Sequence variants of a minibinder against the molybdopterin synthase sulfur carrier subunit

The target is the molybdopterin synthase sulfur carrier subunit from Pseudomonadota.

Target sequence: MQTHKQIDVLYFASLAEQAGKDEERLSFDGDSLVALYQQLTERYNFRLAQHKIAVAINHEITDWDTPIQQGDIVAFIPPVAGG

Starting minibinder sequence: NNLKQRIEQIMLVKVLNMVINAIEILFPDEQKDLRDKLIKVLQDGIDLIEEGGKSADEVAAFAEKELKKVDPEYAAWIMPILDILLEVVRRQLQ

The predicted pose of the binder on its target:
Amino acid sequence: MQTHKQIDVLYFASLAEQAGKDEERLSFDGDSLVALYQQLTERYNFRLAQHKIAVAINHEITDWDTPIQQGDIVAFIPPVAGG
Amino acid sequence: NNLKQRIEQIMLVKVLNMVINAIEILFPDEQKDLRDKLIKVLQDGIDLIEEGGKSADEVAAFAEKELKKVDPEYAAWIMPILDILLEVVRRQLQ
């Protein structure tokens, strides 16, 4: 029985720079956006705290407690970097 | 026009609304006037699709031009969001 979801993750602005990519398809165990962002922060050394980021699922801004489902497109949208 | 173009128009409206919502969440209160100007451009882009029947490419070009007049730094932040999400839609239509 498969316990992992296949999702697409989109990165923008500083997150894309830190990840070195604009998008990736990955296997994710669980349904938590918070846990996903924590995992990706560890992987790519993201510098922005979660509360500074808007998150979207399937082109709609959503709450961080919204569960991730199989096939979701998850986008992390950081604020404009100040000068 | 063809079905792909209509789907692209619908999806660009969705992405424009998503960016408006992101701006509402992320924008500092001290810059309310700038926020409102950026949102107005994005809302005009939606109207060009829904009332004007403009293509997704025409509206993306409109958005880039008008956002740059408001604030080039915010244009550079918004335009990749629009472009990448539209590209994702186009690949799924292949």

All structures and outcomes reported here come from computed predictions, not from measurements.

The first design places isoleucine at Met18 and valine at Leu26, both in binder helix 1. Met18 contacts target Ala56, His59, Glu60, Ile61 and Ile77, and Leu26 contacts target Ala54 and Ile77. Our calculations indicate that the pair strongly disfavors complex formation, so the starting sequence remains the template, the best design so far and the basis for each comparison. No reliable binding mode emerges. Shorter, β-branched side chains may fit this surface poorly, although neither mutation is tested alone.

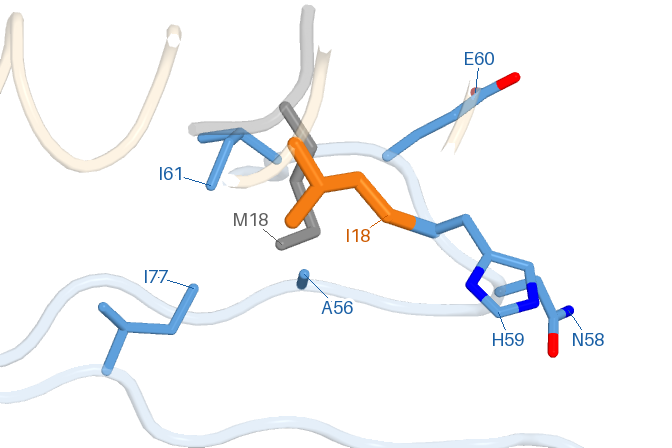
Isoleucine in place of Met18 near target Ala56, His59, Ile61 and Ile77, with the old side chain gray, the new one orange and target residues blue. Here and below, any dashes link polar atoms that lie close in one sampled model; the text goes by what most predictions agree on, which may be fewer bonds.

The next design has proline in place of Leu85, a helix 4 residue that lies against target Leu10 and His59. All told, this variant is predicted to bind far more strongly, and it becomes the template. Pro85 keeps only the His59 contact, while binder Ile81 gains one with target Ile77 and binder Met18, Ala22 and Val88 lose theirs with target Glu60, Ile61 and Leu10, respectively. Proline usually disrupts helices, but here its compact ring may let helix 4 settle differently against the target.

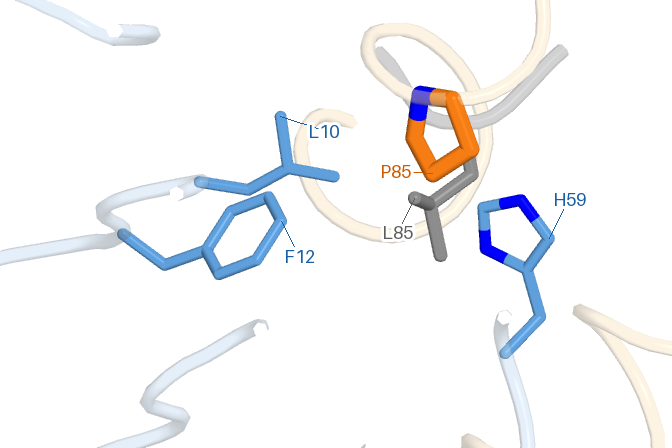
Proline in place of Leu85, with target Leu10, Phe12 and His59.

Tyrosine in place of Pro85 is combined with threonine in place of Val88. The proline contacts target His59, and the valine only grazes target Leu10 and Glu23. With these helix 4 mutations, predicted affinity falls. Tyr85 reaches target Leu10 as well as His59, but binder Met18 and Ile81 lose target Ile77, and binder Val15 loses target His59. The larger ring may displace its neighbors, though the threonine could also contribute.

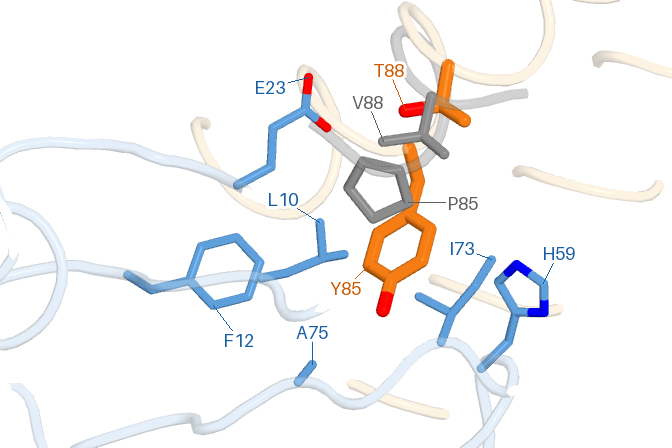
Tyrosine in place of Pro85 and threonine in place of Val88, with target Leu10, Phe12, Glu23 and His59.

Leucine is tested in place of Pro80, which sits in helix 4 and lightly brushes target Phe12. Relative to the template, the computed binding outcome is a large loss. The variant cannot be placed on the target with confidence. Because the proline makes so little contact, its value may lie in shaping the helix between binder Trp77 and Ile81.

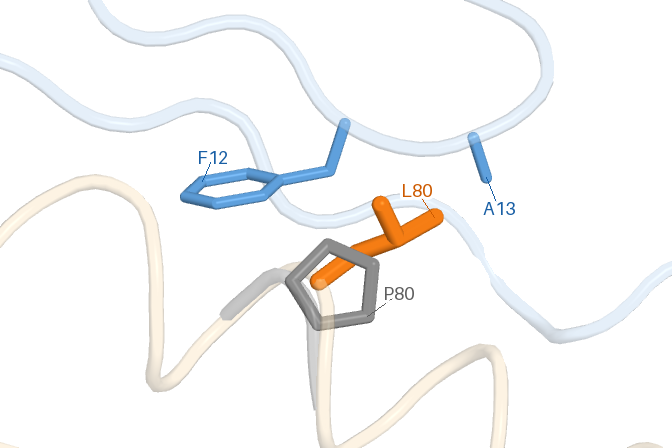
Leucine in place of Pro80, with target Phe12 and Ala13.

Another design puts histidine in place of Pro85, the helix 4 residue against target His59. Our calculations indicate that this mutation disfavors complex formation. His85 touches target Leu10, Phe12 and His59, yet binder Met18 and Ile81 again lose target Ile77. Leucine, tyrosine and histidine at position 85 all reach target Leu10, and all accompany the absence of the Ile81 contact with target Ile77, suggesting that bulk here compromises packing elsewhere.

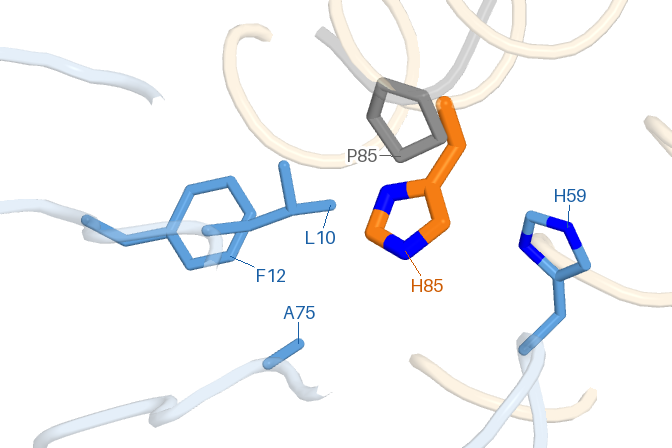
Histidine in place of Pro85, with target Leu10, Phe12, His59 and Ala75.

Lysine is introduced in place of Ile81, which rests against target Phe12 and Ile77 from helix 4. Overall, the variant is predicted to bind far more weakly. No dependable complex is obtained. The likely cause is the cost of burying a charge between two hydrophobic target side chains.

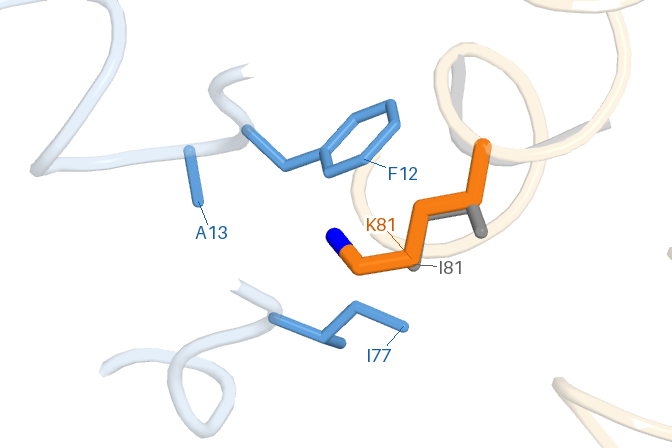
Lysine in place of Ile81, overlaid on the template's pose, with target Phe12, Ala13 and Ile77.

Aspartate in place of Pro80 is paired with phenylalanine in place of Gln92, both in helix 4. The proline grazes target Phe12, and the glutamine has no persistent target partner. With the binder so modified, its modelled affinity falls sharply. Asp80 only skims target Phe12 and Ala13, Phe92 stays unengaged, and binder Leu26 loses target Ile77 while binder Ala22 gains target Ile61. The result fits a structural role for Pro80, but does not separate the two mutations.

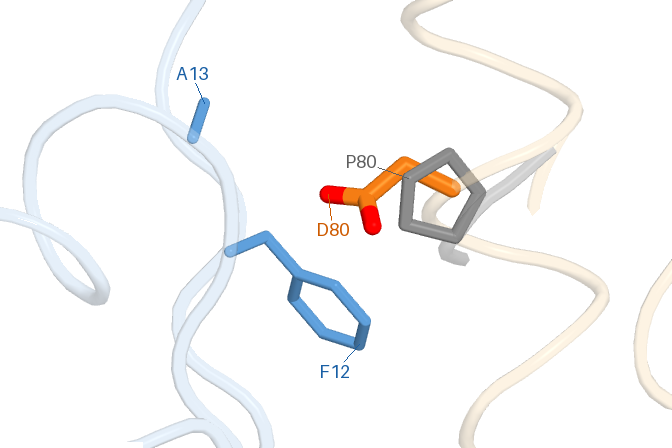
Aspartate in place of Pro80, with target Phe12 and Ala13.

At opposite ends of helix 4, the next design has aspartate in place of Glu73 and valine in place of Arg91. Glu73 contacts target Val80, and Arg91 forms a salt bridge with target Glu23. Against the template, the predicted outcome is a large loss of binding. The binding geometry is too uncertain to assign new contacts. Valine cannot form the salt bridge, a plausible cause, although aspartate's poorer helix propensity may also matter.

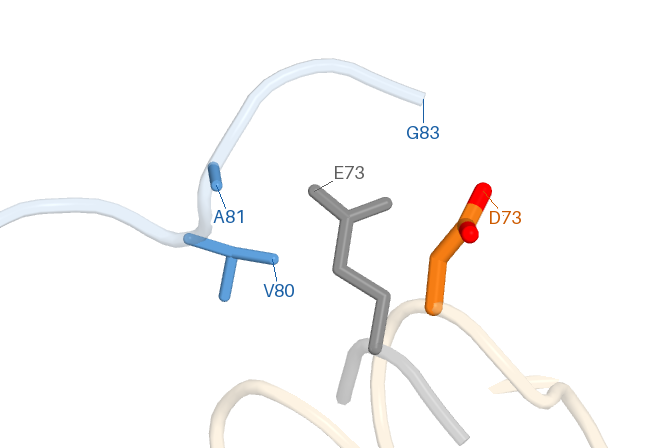
Aspartate in place of Glu73, with target Val80, Ala81 and Gly83.

Glutamate is tested in place of Ala22, a helix 1 residue in contact with target Ile77. The calculations indicate that this mutation strongly disfavors complex formation. They yield no well-defined arrangement of the two proteins. A site that holds a methyl group against a hydrophobic target strand probably has little tolerance for a longer, charged side chain.

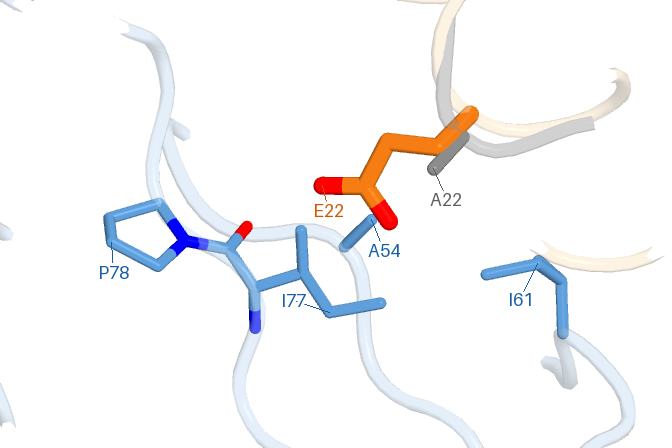
Glutamate in place of Ala22, overlaid on the template's pose, with target Ala54, Ile61, Ile77 and Pro78.

Valine in place of Met18 is combined with tyrosine in place of Trp77. The methionine spans target Ala56, His59, Ile61 and Ile77, while the tryptophan, in helix 4, hydrogen bonds to the backbone of target Pro78 and lies against target Pro79 and Val80. All told, the variant is expected to bind far more weakly. Its position on the target is unresolved. Valine lacks methionine's reach, and tyrosine presents its hydrogen bond donor differently from tryptophan, so either mutation could be responsible.

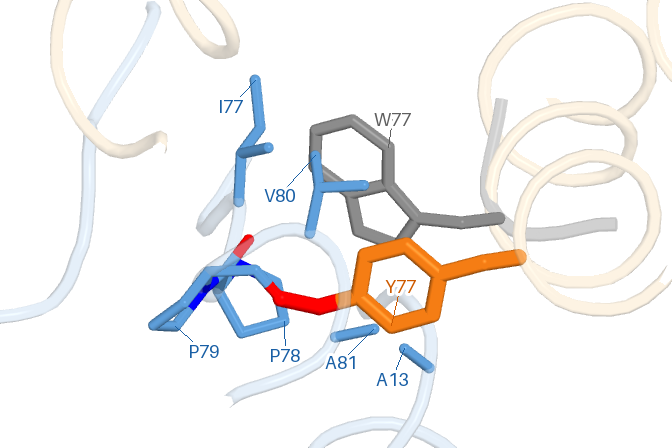
Tyrosine in place of Trp77, with target Ile77, Pro78, Pro79 and Val80.

Lysine is introduced in place of Ile84, a helix 4 residue that contacts target Phe12 and Asp22. With this mutation, predicted affinity rises, and the design becomes the template, carrying Lys84 alongside Pro85. The lysine lies along target Leu10 and Phe12 and forms salt bridges with target Asp22 and Glu23. It probably suits this boundary between nonpolar and acidic surfaces because its methylene groups preserve packing while its amine reaches the carboxylates.

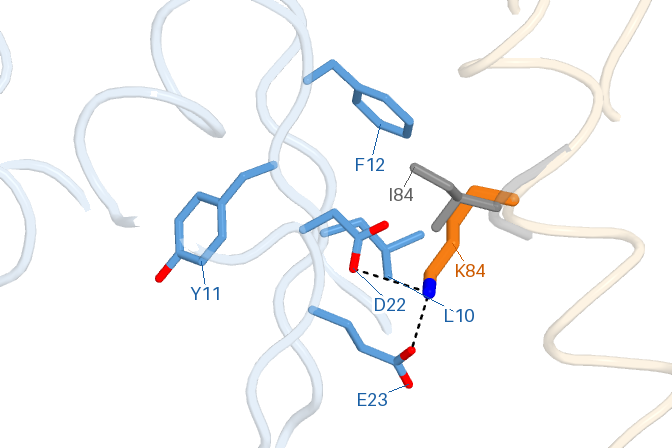
Lysine in place of Ile84, with target Leu10, Phe12, Asp22 and Glu23.

The next design has glutamate in place of Gln31, a binder loop residue without a stable target contact. Compared with the template, the computed binding outcome is a wash, and the mutation is not retained. Glu31 also stays clear of the target, which likely explains the indifference. Binder Trp77 gains a contact with target Ile77, without evident benefit.

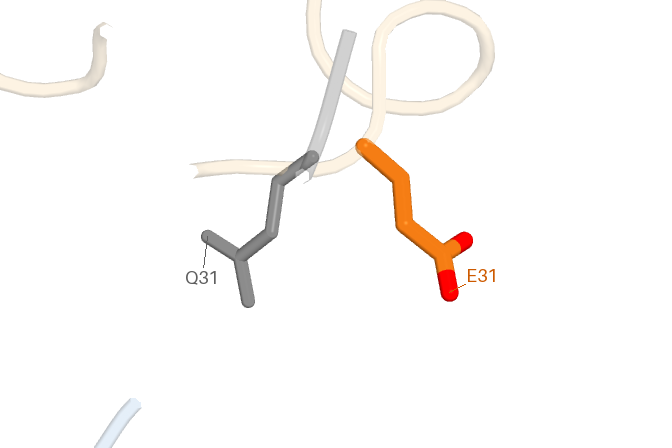
Glutamate in place of Gln31, with no target residue near enough to draw.

Tryptophan is tested in place of Pro80, the helix 4 residue in glancing contact with target Phe12. Our calculations indicate that it disfavors complex formation. Trp80 lies against target Phe12, Ala13 and Ala16, while binder Trp77 exchanges its contact with target Pro79 for one with target Ile77. The added packing may only partly compensate for losing the backbone shape that proline imposes.

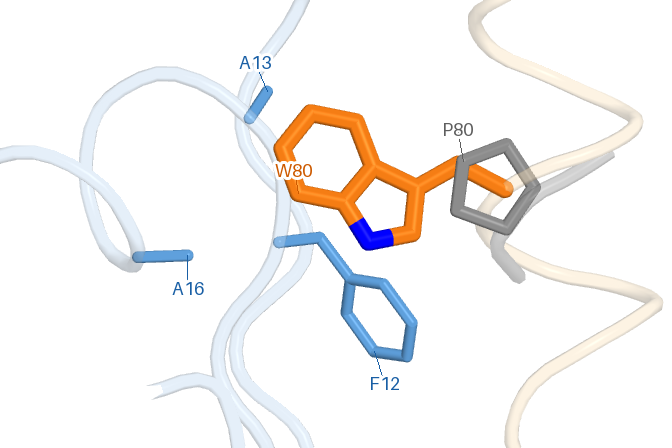
Tryptophan in place of Pro80, with target Phe12, Ala13 and Ala16.

Lysine in place of Glu51 reverses a charge in binder helix 2, at a position with no lasting target contact. Overall, the variant is predicted to bind about as well as the template, which is kept. Lys51 finds no partner either, and is probably too remote for its charge to matter.

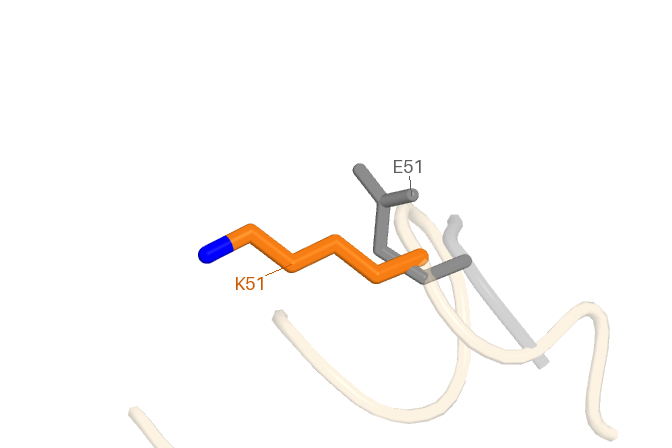
Lysine in place of Glu51, with no target residue near enough to draw.

In helix 1, tyrosine is introduced in place of Lys14, which hydrogen bonds to the backbone of target Asn58 and contacts target His59 and Glu60. With this change, modelled affinity falls steeply. Tyr14 retains only a marginal contact with His59. The rigid ring apparently cannot follow this target loop as the flexible lysine does, and it offers no positive charge near Glu60.

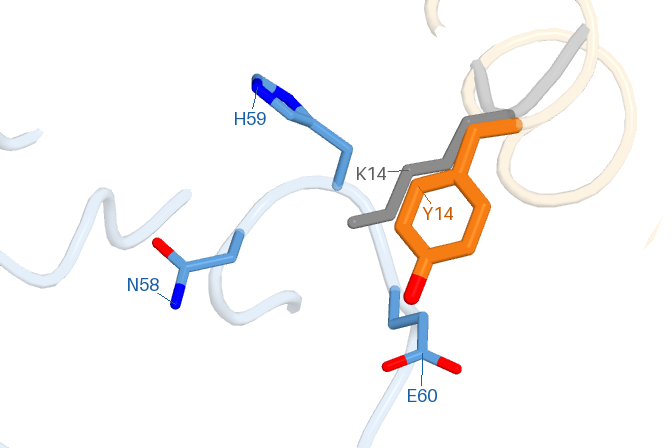
Tyrosine in place of Lys14, with target Asn58, His59 and Glu60.

Isoleucine in place of Val15 is paired with valine in place of Phe27. Val15, in helix 1, contacts target His59, whereas Phe27, in a loop, has no consistent target partner. Relative to the template, the predicted binding outcome is a gain, and both mutations are carried forward. Ile15 keeps the His59 contact and Val27 remains unengaged, while binder Met18 regains target Glu60 and binder Leu26 loses a contact with target Ile53. Isoleucine may fill the space beside His59 more completely, but the gain cannot be assigned to either mutation alone.

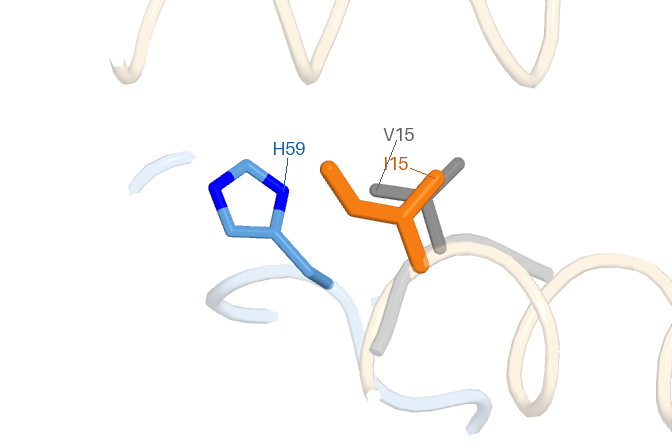
Isoleucine in place of Val15, with target His59.

Another helix 1 design has serine in place of Met18 and glutamine in place of Ala22. Met18 now contacts target Ala56, His59, Glu60 and Ile61, and Ala22 just brushes target Ile61 and Ile77. The calculations indicate that the pair strongly disfavors complex formation. No credible bound structure results. Serine removes most of a nonpolar side chain and glutamine adds polar bulk nearby, both likely mismatches for this largely hydrophobic patch.

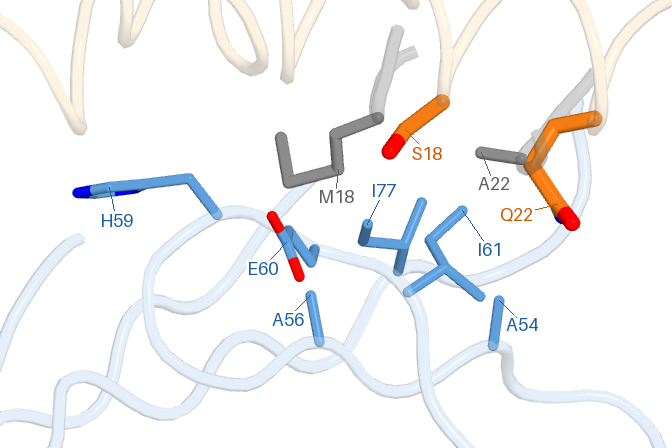
Serine in place of Met18 and glutamine in place of Ala22, with target Ala56, His59, Ile61 and Ile77.

Serine is introduced in place of both Ile25 in helix 1 and Glu73 in helix 4, which contact target Ala54 and Val80, respectively. All told, the variant is predicted to bind much as the template does, and it is not adopted. Neither serine maintains a target contact. The lost contacts appear dispensable, perhaps because binder Leu26 and Tyr74 cover the same target residues.

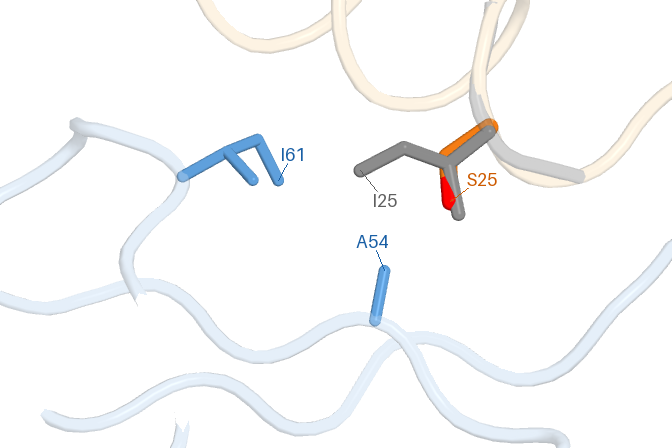
Serine in place of Ile25, with target Ala54 and Ile61.

Arginine in place of Lys14 is combined with phenylalanine in place of Met18. Both original helix 1 residues contact target His59 and Glu60, with the lysine also bonding to the target Asn58 backbone and the methionine reaching target Ala56 and Ile61. With these mutations, predicted affinity falls, and the template stands. Arg14 keeps the hydrogen bond but loses the packing. Phe18 keeps methionine's contacts and adds target Ile77, yet binder Ile15 and Ile25 lose target His59 and Ala54, respectively. One or both larger side chains may shift helix 1 from its preferred position.

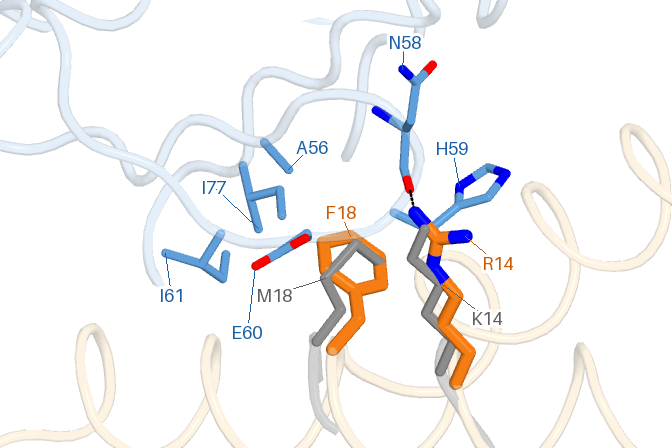
Arginine in place of Lys14 and phenylalanine in place of Met18, with target Ala56, Asn58, His59, Glu60, Ile61 and Ile77.

The best design overall carries Ile15, Val27, Lys84 and Pro85. It is predicted to bind far more strongly than the starting sequence, and its interface is modelled with confidence.

Final sequence: NNLKQRIEQIMLVKILNMVINAIEILVPDEQKDLRDKLIKVLQDGIDLIEEGGKSADEVAAFAEKELKKVDPEYAAWIMPILDKPLEVVRRQLQ

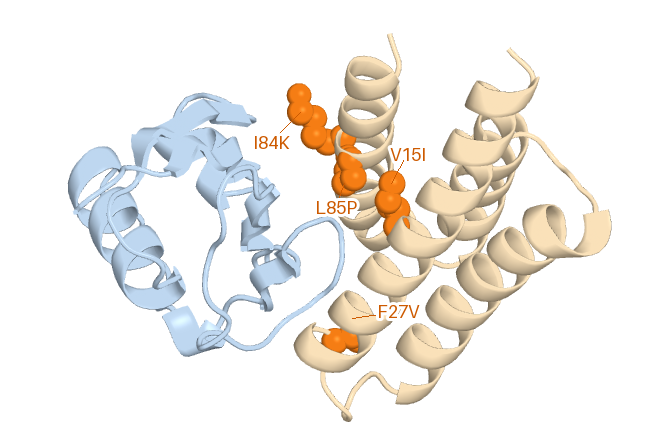
The whole final complex, with the target pale blue, the binder pale orange and side chains that differ from the start as orange spheres.

The predictions favor a binder that engages this target through helices 1 and 4. In helix 1, they favor lysine at position 14 against the target loop from Asn58 to Glu60, an aliphatic residue at 15 beside target His59, and a flexible, nonpolar methionine at 18 over target Ala56 and Ile61. They also favor a small residue at 22 and leucine at 26 near target Ile77. The evidence for positions 15, 18 and 26 comes only from paired mutations.

In helix 4, the predictions favor tryptophan at 77 along target Pro78 to Val80, a hydrophobic residue at 81 against target Phe12 and Ile77, lysine at 84 for target Asp22 and Glu23, and arginine at 91 for target Glu23, although positions 77 and 91 are never varied alone. Proline is preferred at 80 and 85 over every alternative tested, even those that touch more of the target. The changes to avoid are charge at binder positions 22 and 81, tyrosine at 14, and replacement of either proline, whereas the mutations tested at 25, 31 and 51, and serine at 73, make little predicted difference.